The target is the phosphonate metabolism protein PhnH from an unclassified Synechococcus.

Target sequence: MSKAYGPTPGLAEKQSQQVFRALVRALSYPGRLESFPARSLRQAFRLIGLTLVDGNVGVWAPSWLLSDLRGQDPRPVALEAADFVFAEQLESLPAGPDSLLALKRGTHLEPEAGATLILGAPLGRGSPVLLRGPGIAGEIQLAVGLPSLFWQLRSQILAYPLGVDILLTDGPQVVGLPRSVEVGGWAMS

Starting nanobody sequence: QVQLQESGGGLVQAGGSLRLSCAASGFTVSTYIMGWYRQAPGKEREFVAWISSSGTTAYADSVKGRFTISRDNAKNTVYLQMNSLKPEDTAVYYCARVPDFYYSDRSYWGQGTQVTVSS

Nothing here is measured in a laboratory: structures and outcomes alike are computed predictions.

Trial 1 checks Ile33Ser+Ser52Thr in silico, and it looks like a large downgrade from the starting design, which is the initial baseline. Binder Ile33, in CDR1, rests against target Gly184 and Gly185, while Ser52, in CDR2, only grazes target Leu130 and Glu139. The variant has no reliable bound pose. Serine may be too small and polar to cover the exposed glycine backbone, but the effects of the two mutations cannot be separated.

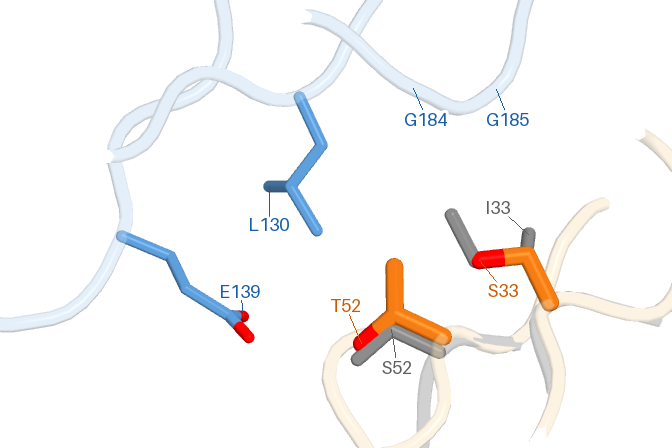
Ile33Ser+Ser52Thr laid onto the baseline pose, with old side chains in gray, new ones in orange, and target Leu130, Glu139, Gly184 and Gly185 in blue. These views use one predicted model apiece and draw its polar contacts as dashes; the text counts only contacts that most of the models share.

Upon Val98Gly in trial 2, the complex is predicted to form far less readily. The CDR3 valine lies against target Gly185 and Ala187, and without it the binder cannot be placed with confidence. Glycine probably leaves these small residues uncovered and loosens the base of CDR3.

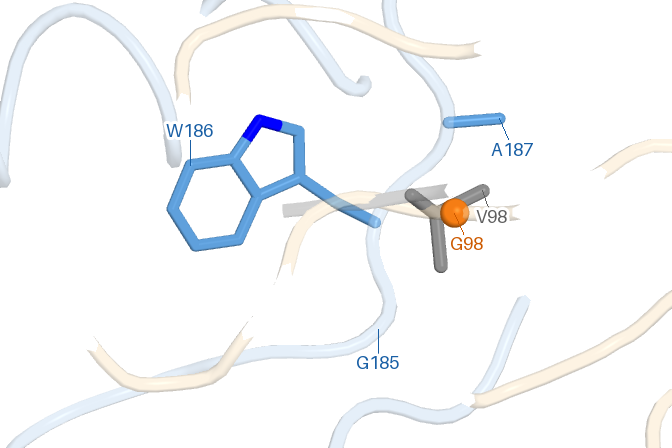
Val98Gly beside target Gly185, Trp186 and Ala187.

If Trp50Tyr+Asp105Phe is introduced, as in trial 3, binding is expected to weaken. In CDR2, Trp50 hydrogen-bonds to the backbone of target Pro128 and spreads over Pro128, Val129, Leu130 and Gln141. In CDR3, Asp105 hardly reaches target Trp186. Tyrosine may fit the tryptophan site poorly, although the variant's pose is uncertain and neither mutation is tested alone.

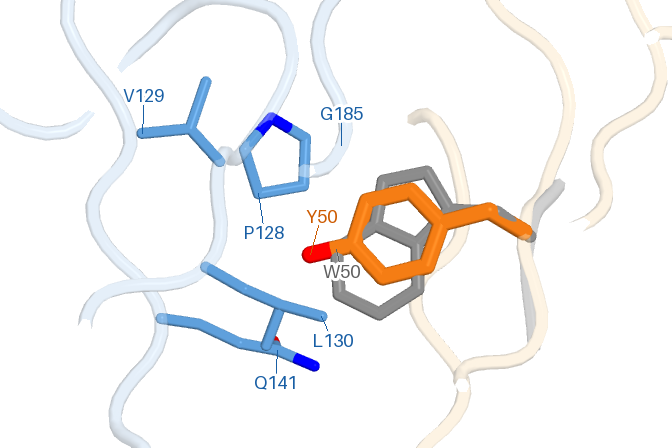
Trp50Tyr beside target Pro128, Val129, Leu130, Gln141 and Gly185.

For predicted binding, Ser54Ile+Phe101Tyr in trial 4 is strongly detrimental. Ser54 in CDR2 hydrogen-bonds to target Glu139, and Phe101 in CDR3 nestles among target Leu130, Leu131, Arg132, Glu139, Glu182 and Val183. An isoleucine side chain cannot make that bond, and tyrosine adds a hydroxyl to a closely surrounded ring. Either could contribute, and no dependable pose is available to distinguish them.

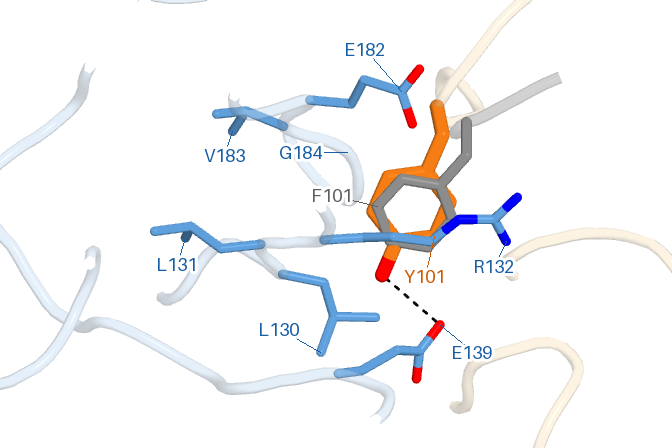
Phe101Tyr among target Leu130, Leu131, Arg132, Glu139, Glu182 and Val183.

The Pro99Phe variant of trial 5 is modelled as a far worse binder than the baseline. Pro99 in CDR3 touches target Trp186 and shares a backbone hydrogen bond with target Gly185. The variant settles into no clear pose. Proline plausibly shapes the loop for this close approach, where phenylalanine would add both bulk and backbone freedom.

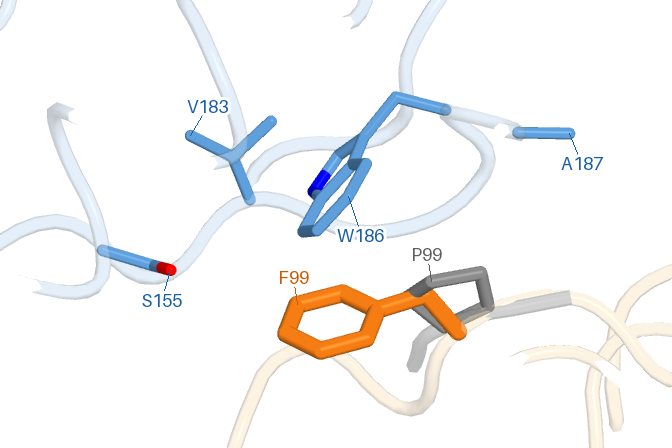
Pro99Phe laid onto the baseline pose, with target Ser155, Val183, Trp186 and Ala187.

Carrying Asp100Asn in trial 6, the binder is greatly impaired in predicted binding. This CDR3 aspartate only brushes target Gly184, and the variant's placement is unreliable, so the contacts do not explain the loss. The negative charge may matter for loop shape or for longer-range attraction.

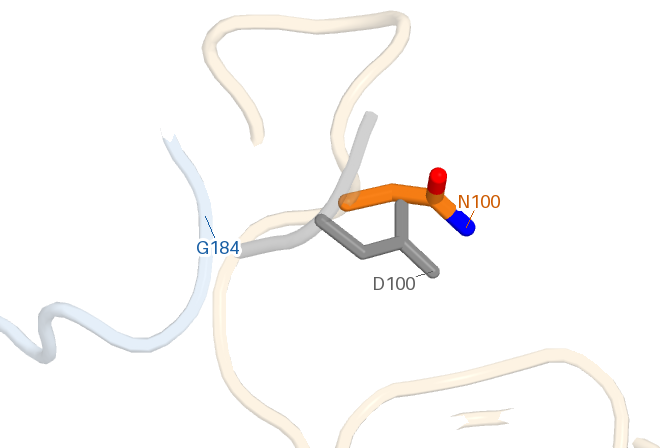
Asp100Asn beside target Gly184.

Checked in silico in trial 7, Thr57Asn looks like an even exchange, and the starting design remains the baseline. Both residues hydrogen-bond to target Gln141 through the CDR2 backbone, which probably explains why this side-chain swap matters little.

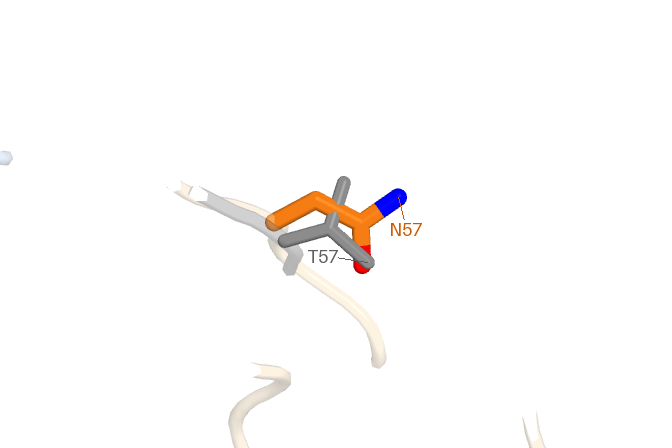
Thr57Asn, with no target residue near enough to be drawn.

Upon Ser54Arg in trial 8's successor and Val98Lys in trial 8 itself, two separate variants of that baseline arise. With Val98Lys, the complex is predicted to form far less readily. A long, charged side chain replaces the compact valine against target Gly185 and Ala187, and no trustworthy pose results. Taken with Val98Gly, this suggests that the site needs a nonpolar side chain of modest size.

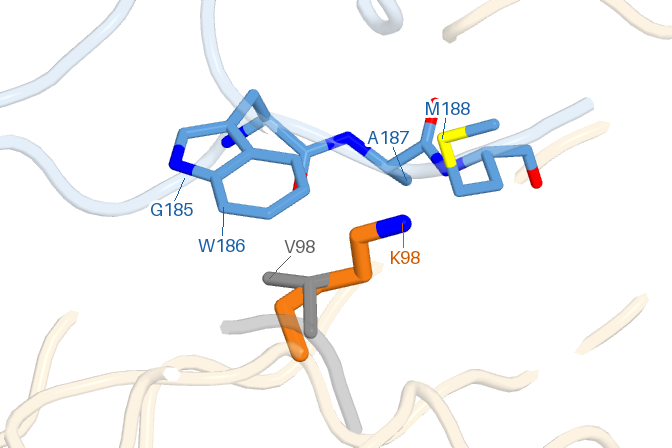
Val98Lys laid onto the baseline pose, with target Gly185, Trp186, Ala187 and Met188.

If Ser54Arg is introduced, as in trial 9, binding is expected to improve, and this variant becomes the baseline. In place of serine's hydrogen bond to target Glu139, arginine lies along target Arg132 and Glu139 and bonds to the backbone of Gly138. Binder Ser52 and Ser53 gain hydrogen bonds to target Glu139 and Arg132, respectively, and binder Thr56 meets target Leu130, while Trp50 leaves target Gln141. The wider CDR2 network appears to outweigh any repulsion between the two arginines.

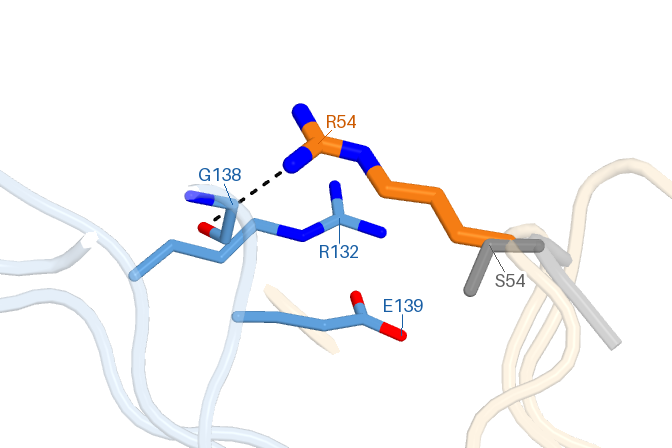
Ser54Arg beside target Arg132, Gly138 and Glu139.

For predicted binding, Arg54Gln in trial 10 is neutral, so Arg54 stays. Glutamine still leans on target Glu139 but gives up the contacts with Arg132 and Gly138. Relief of charge repulsion may offset those losses, and a positive charge seems unnecessary here.

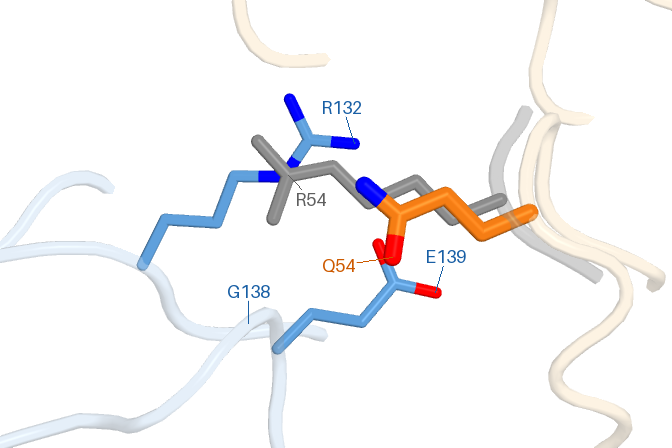
Arg54Gln beside target Arg132, Gly138 and Glu139.

The Phe101Leu variant of trial 11 is modelled as a worse binder than the baseline. Of the ring's contacts with target Leu130, Leu131, Arg132, Glu182 and Val183, leucine keeps only Glu182. The pose shifts, parting binder Ile33 from target Gly184 and Gly185, and framework Tyr37 from target Ala187. The broad aromatic ring thus seems to help seat the whole binder.

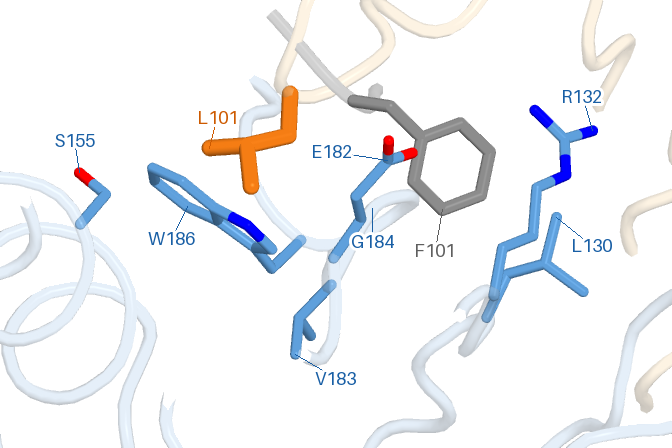
Phe101Leu among target Leu130, Arg132, Ser155, Glu182, Val183 and Trp186.

Carrying Phe101Tyr in trial 12, the binder is impaired in predicted binding relative to the baseline. Tyrosine retains target Leu130, Arg132 and Glu182 and hydrogen-bonds to Glu139, but loses Leu131 and Val183. Target Arg132 also changes partners, from binder Ser53 and Arg54 to Tyr102. The new polar contacts apparently do not repay the disturbed packing, and Phe101 is kept.

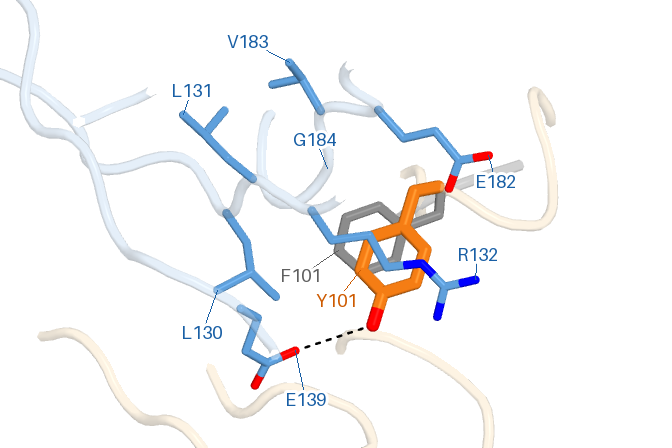
Phe101Tyr among target Leu130, Leu131, Arg132, Glu139, Glu182 and Val183.

Checked in silico in trial 13, Trp50Met+Tyr102Pro looks like an upgrade, and both mutations enter the baseline. Met50 lacks tryptophan's hydrogen bond but still covers target Pro128, Val129 and Leu130, and also reaches Gly185. Neither residue at CDR3 position 102 holds a lasting target contact here. Binder Phe101 gains target Gly184, while Thr56 loses target Leu130. Flexible methionine may fit the nonpolar patch better, or proline may stiffen CDR3, but the gain cannot be assigned to either.

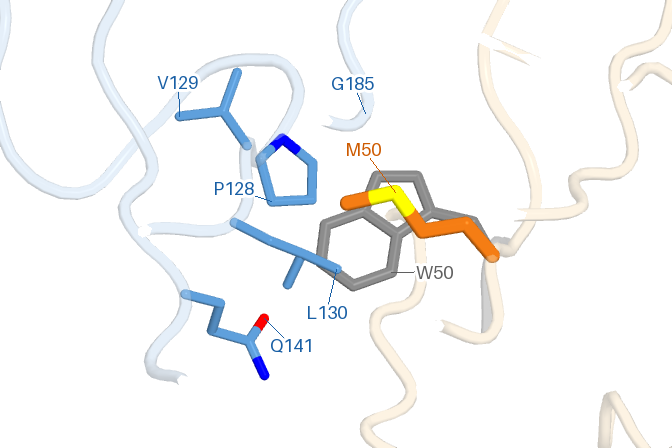
Trp50Met beside target Pro128, Val129, Leu130, Gln141 and Gly185.

Upon Asp105Tyr in trial 14, the complex is predicted to form far more readily, giving a new baseline. Aspartate only skims target Trp186 and Met188, whereas tyrosine rests on Ser155 in a target helix. Binder Phe101 gains target Ser155 and Leu158, plus a backbone hydrogen bond with Val183. Binder Ile33 loses target Leu130, and the hydrogen bonds from Ser53 to target Arg132 and from Arg54 to target Gly138 disappear. The ring probably helps CDR3 settle against the helix, more than compensating for these losses. The earlier Asp105Phe came with Trp50Tyr on a different baseline, so it does not show whether the hydroxyl is needed.

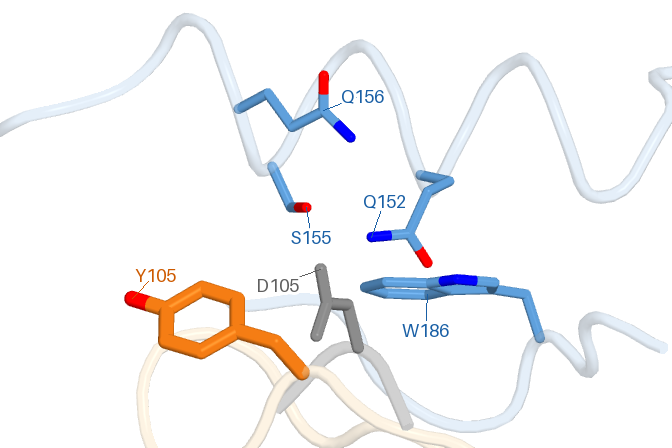
Asp105Tyr beside target Gln152, Ser155, Gln156 and Trp186.

If Thr56Ser is introduced, as in trial 15, binding is expected to stay about the same, and Thr56 is retained. Both CDR2 residues hydrogen-bond to target Glu139. Packing against that glutamate from binder positions 56 and 54 is lost, suggesting that the hydroxyl matters more than the methyl group.

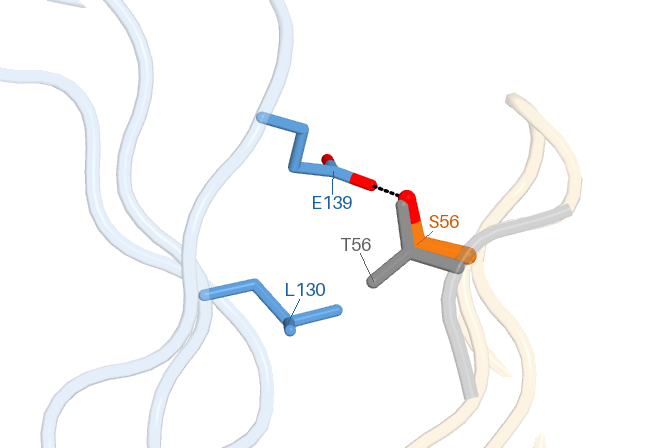
Thr56Ser beside target Leu130 and Glu139.

The best design overall carries Trp50Met+Ser54Arg+Tyr102Pro+Asp105Tyr. Its interface is confidently modelled, and it is predicted to bind far better than the starting design.

Final sequence: QVQLQESGGGLVQAGGSLRLSCAASGFTVSTYIMGWYRQAPGKEREFVAMISSRGTTAYADSVKGRFTISRDNAKNTVYLQMNSLKPEDTAVYYCARVPDFPYSYRSYWGQGTQVTVSS

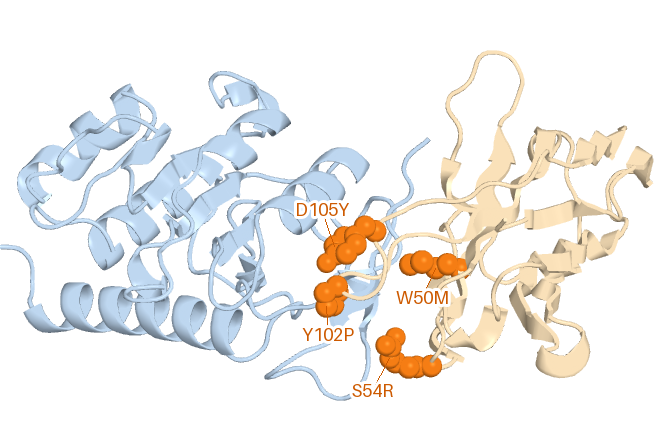
The final complex, with the target in pale blue, the binder in pale orange and the side chains that differ from the start as orange spheres.

The predictions favor a binder whose CDR3 follows target residues 182 to 188 closely. Compact, nonpolar Val98 covers target Gly185 and Ala187, while Pro99 and Phe101 pair with the target backbone. In the final complex, binder Asp100 forms a salt bridge with target Arg132, Phe101 lies against target Ser155, Leu158 and Trp186, and Tyr105 adds a second ring at Ser155. Binder Ile33 covers the target's two glycines, and framework Tyr37 and Trp109 meet target Ala187.

In CDR2, the predictions favor methionine at 50 (tested only with Pro102) against target residues 128 to 130. Around target Glu139 they favor a long polar side chain at 54, either arginine or glutamine, with small hydroxyl-bearing residues at 52 and 56. They disfavor glycine or lysine at 98, phenylalanine at 99, asparagine at 100, and leucine or tyrosine at 101. Ile33Ser, Ser52Thr, Trp50Tyr, Ser54Ile and Asp105Phe appear only in unfavorable pairs, so their individual effects remain uncertain.